The site on the chromosome partitioning protein ParB from Eubacteriales posed a problem of mixed chemistry. Aromatic and aliphatic side chains lay among glutamates and exposed backbone, so a binder had to cover greasy surface while still offering partners to the polar groups beside it.

Target sequence: MDKRGFTWLDASQIQPSQFYINREKLKALEEGFDPKLFEPIPVKHMGQRLVMTDGHTRACYLILEGYRSIPVIEETADLNWEAYRINVKDCQRRGVLSALDLPACIVSPKVFKERWDSYCDEVQSLVDASPSASVAASSYTPG

The starting design was a helical minibinder of 65 residues: MSEYEEMQRRQYEKFRPKFKALLKAYLAGERKLTAKEDKNLRNFADAVVDQQDEEMAELMEEFLK

Predicted starting complex, target first:
Amino acid sequence: MDKRGFTWLDASQIQPSQFYINREKLKALEEGFDPKLFEPIPVKHMGQRLVMTDGHTRACYLILEGYRSIPVIEETADLNWEAYRINVKDCQRRGVLSALDLPACIVSPKVFKERWDSYCDEVQSLVDASPSASVAASSYTPG
Amino acid sequence: MSEYEEMQRRQYEKFRPKFKALLKAYLAGERKLTAKEDKNLRNFADAVVDQQDEEMAELMEEFLK
Repeated sequence: MDKRGFTWLDASQIQPSQFYINREKLKALEEGFDPKLFEPIPVKHMGQRLVMTDGHTRACYLILEGYRSIPVIEETADLNWEAYRINVKDCQRRGVLSALDLPACIVSPKVFKERWDSYCDEVQSLVDASPSASVAASSYTPG
Repeated sequence: MSEYEEMQRRQYEKFRPKFKALLKAYLAGERKLTAKEDKNLRNFADAVVDQQDEEMAELMEEFLK
């Protein structure tokens, strides 16, 4: 039996960094048995917010299944935090303020590919043009 | 039981009836499996062991032959 005592946090306290959920990815979780569902959601303290760095589809699935707390783990990788800050601001501007808002973010695979990929390219261009270009080697992995 | 273990058990019980019916129909020769269904059942086999589900383990053993 797995003895991982993950921290479970109220989903209302966890800020997404994505505002599109791919319906095809979500359907795969709903229809297939995927062991990754049981992995905790990585989160990072960014200012006064606890931000999801990955796992948006899994979190969406759990919310739809009726969970109001989700398992989390601290994100330890050094990610492109400037890009994540932009992502978070855009989530907030769109009214995506907690993991509870993720079911409202579900879109078709076509819309996801057309809009999310373009958005991520735009964010990368903004980060590359930043005066802090010395951090250009940092990874940016939009989910 | 931890919250994590309870989540694992709830998800297992959610999928168990679907996969039991699928396995029974396949083993009886009543239908074929898609590649996706085959993969899903093989993933579920690990959970059958983890949950110590003897009935499902017997069905799964026949499938994995």

Its first helix ran from the target's F6 and W8, past F38, Y61, E65 and Y67, to the stretch from E30 to F33. Its second helix met the target's G32, F33 and P35. Every structure and outcome described here was computed, and no affinity was measured. In each round a script made one or more changes to the incumbent, the best design up to that point.

Round 1 changed R to I at position 10, Q to F at position 11 and K to E at position 14. Relative to the incumbent, this greatly weakened the predicted association, and no reliable pose emerged. The binder's R10 had rested on the target's Y67, Q11 had hydrogen bonded to the target's Y61, and K14 had bonded to both Y61 and E65. Replacing that salt bridge with like charges plausibly hurt, although the three changes could not be separated.

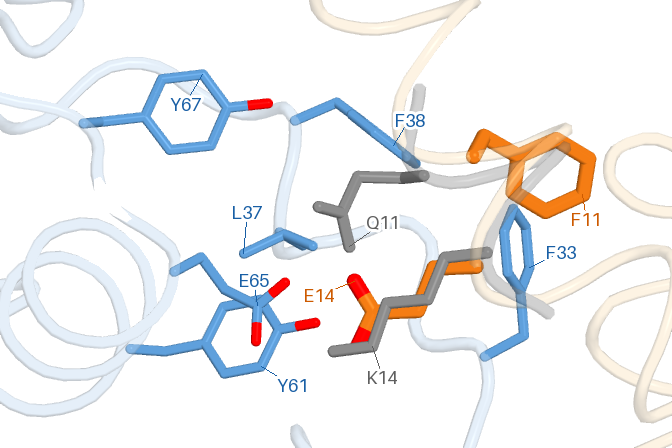
Q to F at 11 and K to E at 14, overlaid on the earlier pose near target Y61 and E65, with old side chains gray, new ones orange and target residues blue. These views use one predicted model apiece and draw its polar contacts as dashes; the description keeps to bonds found in a majority of the models.

Round 2 changed E to K at position 5, Q to R at position 11 and K to S at position 36. Predicted affinity fell sharply, with no dependable binding geometry. The binder's E5 and K36 had only grazed the target, whereas Q11 had fitted against target L37, F38 and Y61. A long, charged arginine in that space was the likeliest cause, though it was not tested alone.

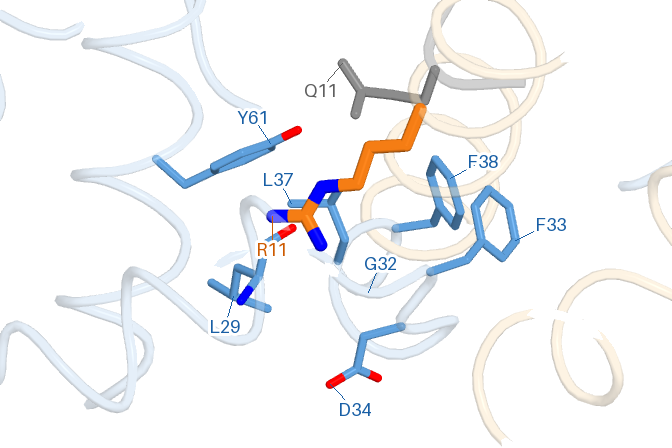
Q to R at 11, overlaid on the earlier pose among target F33, L37, F38 and Y61.

Round 3 changed K to R at position 36. The variant kept about the same predicted affinity, and the incumbent stayed. Both side chains, on the second helix, merely brushed the target's E31. Exchanging one positive group for another at the rim apparently mattered little.

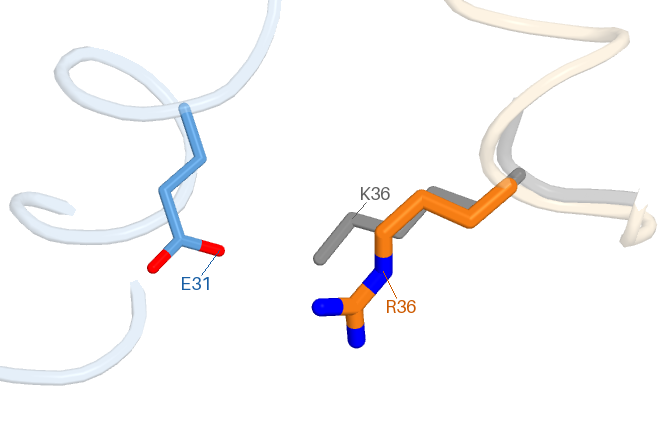
K to R at 36, beside target E31.

Round 4 changed Y to Q at position 4. In the calculation this appeared to boost binding, and the variant became the incumbent. Tyrosine had packed on the target's D2, F6 and F38 and hydrogen bonded to the target's R4 and F38 backbone. Glutamine kept only the F6 contact and the backbone bond. The shorter contact list did not explain the gain, but a slimmer, more flexible side chain may have let the helix settle more comfortably.

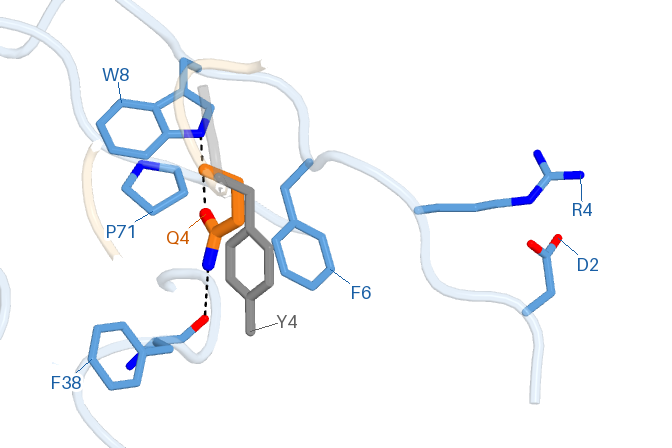
Y to Q at 4, with target D2, R4, F6 and F38.

Round 5 changed Q to L at position 11, Y to V at position 12 and K to R at position 18. Computed affinity was much diminished versus the incumbent, and the model could not place the binder with confidence. The binder's Q11 had by then been hydrogen bonding to both Y61 and E65 of the target, which a leucine side chain could not do. Binder Y12 had been marginal and K18 had bonded to the backbone of target E31, and either change may have added to the loss.

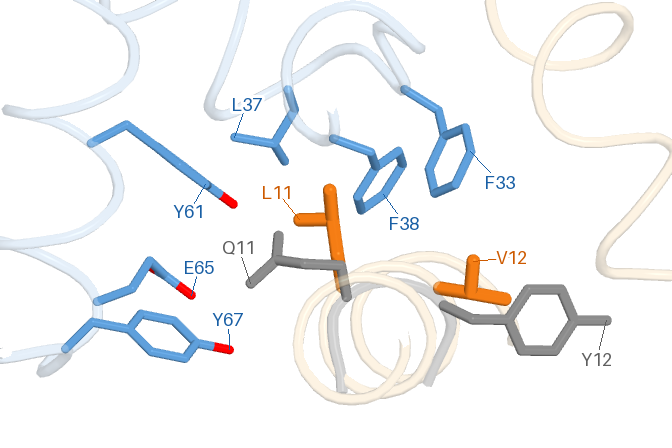
Q to L at 11 and Y to V at 12, overlaid on the earlier pose near target F33, Y61 and E65.

Round 6 changed K to H at position 14, F to D at position 44 and D to Q at position 50. Against the incumbent, the modelled association weakened severely and the pose became uncertain. Histidine, shorter and mostly neutral, was a doubtful substitute in the salt bridge with target E65. Aspartate put a charge where the binder's F44 had covered target F33. Either could have been responsible, while position 50 had made no lasting contact.

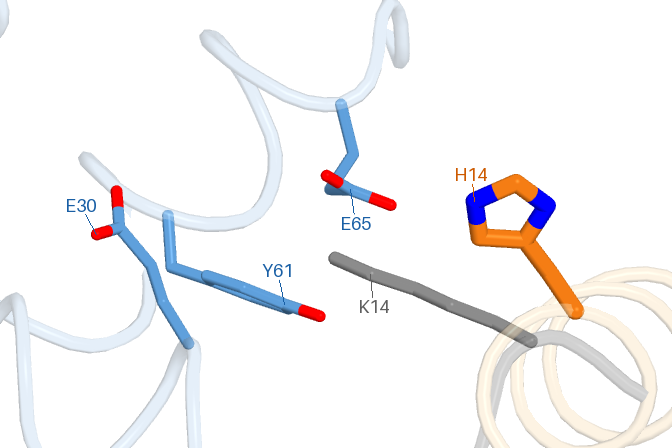
K to H at 14, overlaid on the earlier pose with target E30, Y61 and E65.

Round 7 changed Q to D at position 11, K to M at position 14 and F to Q at position 15. Predicted affinity dropped steeply, leaving no trustworthy pose. Aspartate may have been too short to reach the target's Y61, methionine could not form the salt bridge to target E65, and glutamine removed the ring that had lain along target E30 to F33.

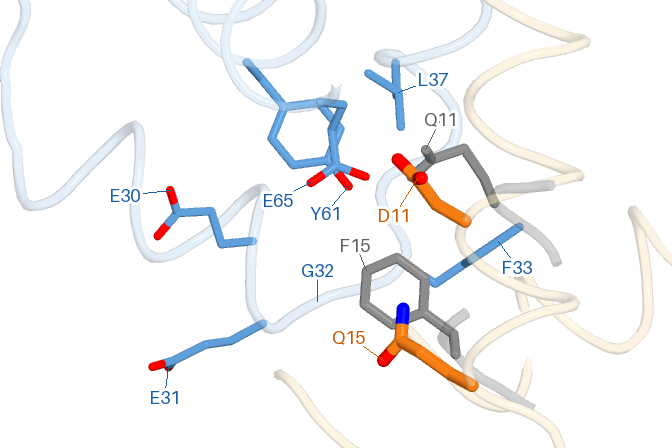
Q to D at 11 and F to Q at 15, overlaid on the earlier pose near target E31, G32, F33 and Y61.

Round 8 changed Q to R at position 4. The variant lost predicted affinity, and glutamine stayed. Arginine kept the contact with the target's F6 and reached its D2, but gave up the hydrogen bond to the backbone of target F38. It seemed to have traded a hold near the aromatic cluster for a less useful one at the edge.

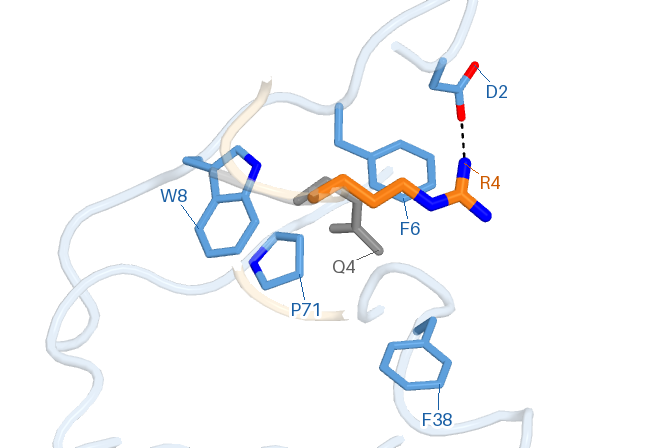
Q to R at 4, with target D2, F6 and F38.

Round 9 changed R to W at position 10. This appeared to compromise modelled binding badly, and no convincing pose remained. The binder's R10 had lain against the target's Y67, close to E65. Tryptophan might have been expected to stack on a tyrosine, but the result suggested that this spot preferred arginine's flexible chain and positive tip to a rigid ring.

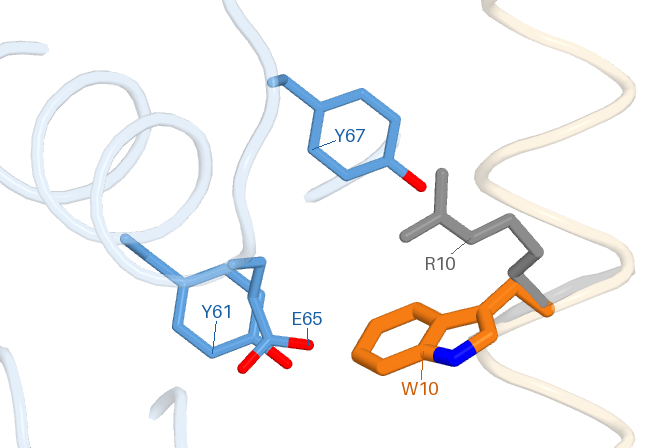
R to W at 10, overlaid on the earlier pose with target Y61, E65 and Y67.

Round 10 changed Q to M at position 4, Q to E at position 11 and F to Y at position 19. Predicted affinity improved greatly over the incumbent, and all three changes were carried forward. The binder's M4 gave up a backbone hydrogen bond but packed on target F6, W8, F38 and P71, as suited a flexible nonpolar chain among rings. Binder E11 kept the contacts with target L37 and F38 and the bond to Y61, and added F33, despite sitting near the like charge of E65. The hydroxyl of binder Y19 bonded to the backbone of target F33 while its ring stayed packed there.

Elsewhere, binder M7 reached target L62, binder N43 lost its bond to the F33 backbone, and binder K14 lost its packing on E65 but kept the salt bridge. That lysine may have softened the repulsion between the two glutamates. No single change could be credited with the gain.

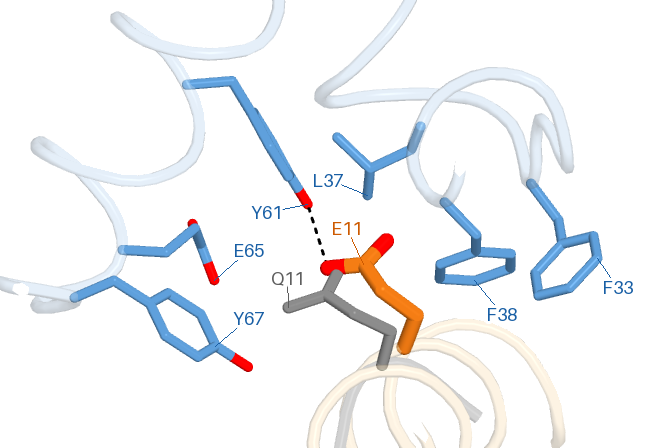
Q to E at 11, among target F33, L37, F38, Y61 and E65.

Round 11 changed F to M at position 15. Relative to the new incumbent, the predicted association was far weaker. Phenylalanine had covered the target's E31, G32 and F33, while methionine held only F33, and a new contact between binder M7 and target L37 did not compensate. Glycine leaves the backbone exposed, and a flat ring probably covered that surface better than a thin chain could.

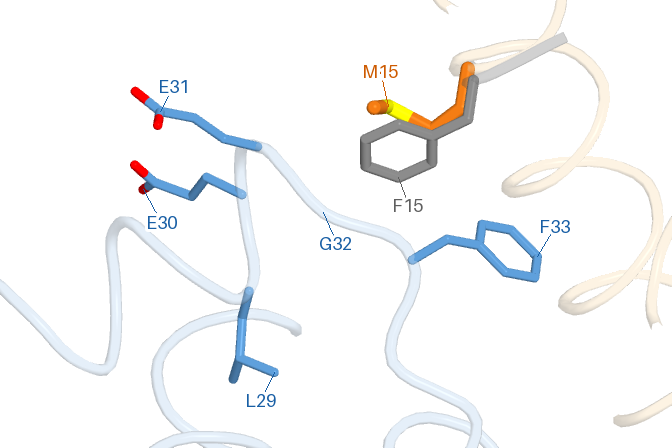
F to M at 15, against target E31, G32 and F33.

Round 12 changed R to F at position 10. Predicted affinity went down by a wide margin. Arginine had been packing on the target's Y67 and donating a hydrogen bond to the backbone of target E65, and phenylalanine made only glancing contact with either. Together with the tryptophan result, this implied that the position needed reach and a well-placed donor more than aromatic surface.

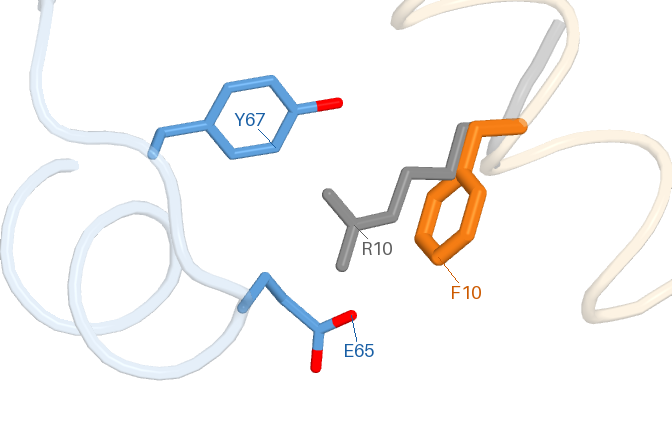
R to F at 10, beside target E65 and Y67.

Round 13 changed E to F at position 3, M to I at position 4 and Y to R at position 12. The variant lost much of its predicted affinity and had no well-defined pose. The binder's E3 had leaned on target W8, and Y12 had hardly met target F33. Isoleucine, branched next to the backbone, may have been unable to follow methionine toward target W8 and P71, but the other changes could also have contributed.

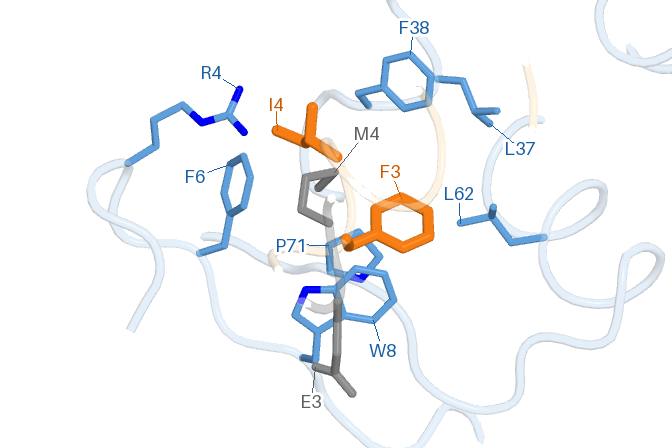
M to I at 4 and E to F at 3, overlaid on the earlier pose near target F6, W8, F38 and P71.

Round 14 changed Q to A at position 8, E to Q at position 11 and F to H at position 15. By the calculation, binding appeared heavily compromised, with the pose left in doubt. Alanine shortened a side chain that had packed on target F38, and histidine offered a smaller, more polar ring to target E31 through F33. Glutamine at 11 had served in earlier incumbents, so the other two changes were the stronger suspects.

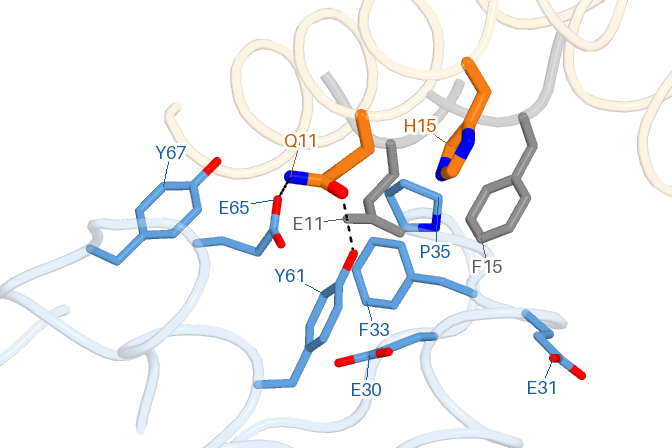
E to Q at 11 and F to H at 15, with target E31, F33, Y61 and E65.

Round 15 changed M to A at position 7, E to Q at position 11 and F to H at position 15. Modelled affinity stood far below the incumbent's, again without a credible pose. The binder's M7 had reached target W8, F38, L62 and Y67, a space alanine could hardly fill. Because the other two changes were shared with round 14, the cost of losing methionine remained unresolved.

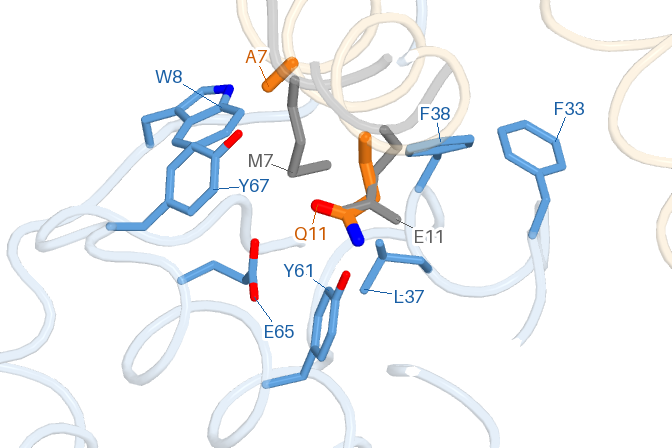
E to Q at 11 and M to A at 7, overlaid on the earlier pose near target W8, F38, Y61 and Y67.

Round 16 changed E to I at position 3, M to R at position 7 and Q to V at position 8. Compared with the incumbent, the computed association weakened drastically, and no placement was secure. Arginine presumably brought a charge into the nonpolar hollow that binder M7 had occupied. The two branched residues, at positions that had touched target W8 and F38, were also less favorable to a helix.

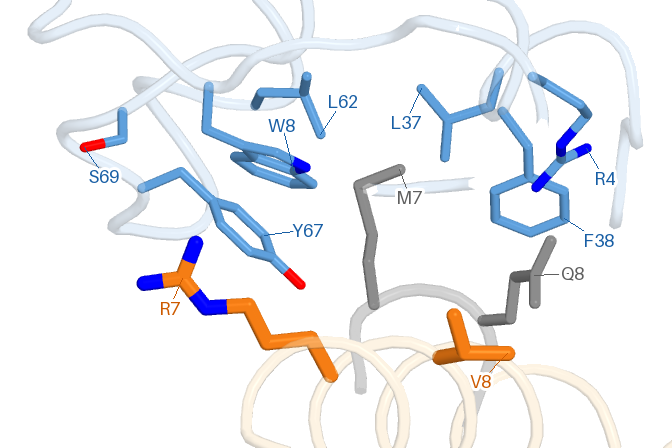
M to R at 7 and Q to V at 8, overlaid on the earlier pose near target W8, F38, L62 and Y67.

Round 17 changed M to Q at position 7, F to W at position 15 and N to Y at position 43. Predicted affinity declined sharply, and the docking was unreliable. Glutamine had roughly methionine's length but offered a polar end to the same hydrophobic target residues. The larger rings at 15 and 43 may have crowded the target's G32 and P35, respectively.

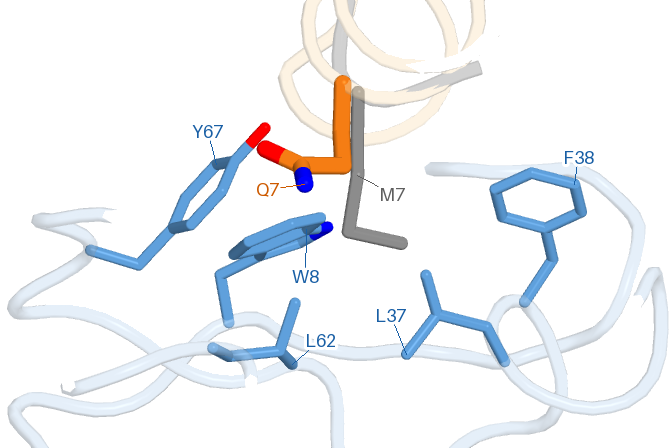
M to Q at 7, overlaid on the earlier pose among target W8, F38, L62 and Y67.

Round 18 changed M to A at position 7, Q to A at position 8 and E to Y at position 11. The variant suffered a large loss of predicted affinity and gave no firm pose. All three original side chains had packed on the target's F38. The alanines probably left it poorly covered, while tyrosine may have been too bulky for the space beside target L37 and Y61.

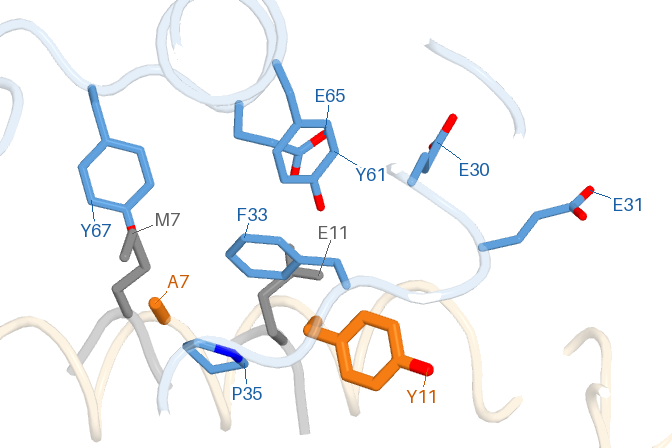
E to Y at 11 and M to A at 7, with target F33, Y61, E65 and Y67.

The best design overall came from round 10, carrying M4, E11 and Y19. Its modelled interface was confident, and its predicted binding was far better than that of the start.

Final sequence: MSEMEEMQRREYEKFRPKYKALLKAYLAGERKLTAKEDKNLRNFADAVVDQQDEEMAELMEEFLK

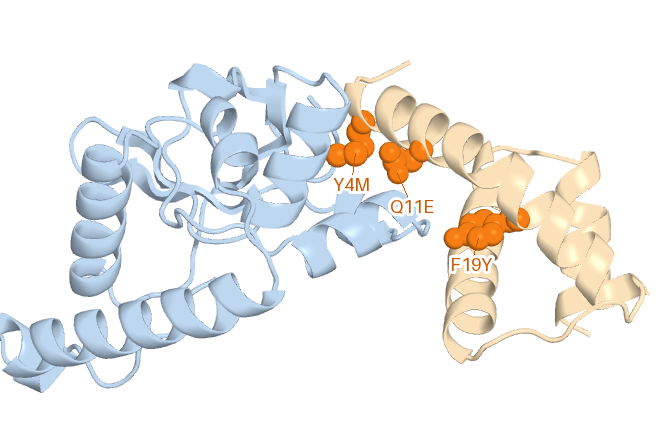
The whole final complex, with the target pale blue, the binder pale orange and the side chains that differ from the start shown as orange spheres.

The predictions favored a binder whose first helix matched each part of this site in turn. At the aromatic cluster they favored flexible, uncharged side chains, with methionines at binder positions 4 and 7 covering target F6, W8, F38, L62, Y67 and P71. In the middle they favored polar residues with reach: arginine at 10 for target Y67 and the E65 backbone, glutamate or glutamine at 11 for target Y61, and lysine at 14 for target E65. Around the target's G32 and F33 they favored phenylalanine at 15, supported by the binder's Y19, F44 and A47, with K18 bonding to the backbone of target E31.

The clearest things to avoid, each tested alone, were arginine at 4, tryptophan or phenylalanine at 10, and methionine at 15. Variants that replaced M7 or K14, or put anything other than glutamate or glutamine at 11, also fared badly in the predictions, but always alongside other changes, so those preferences were less certain.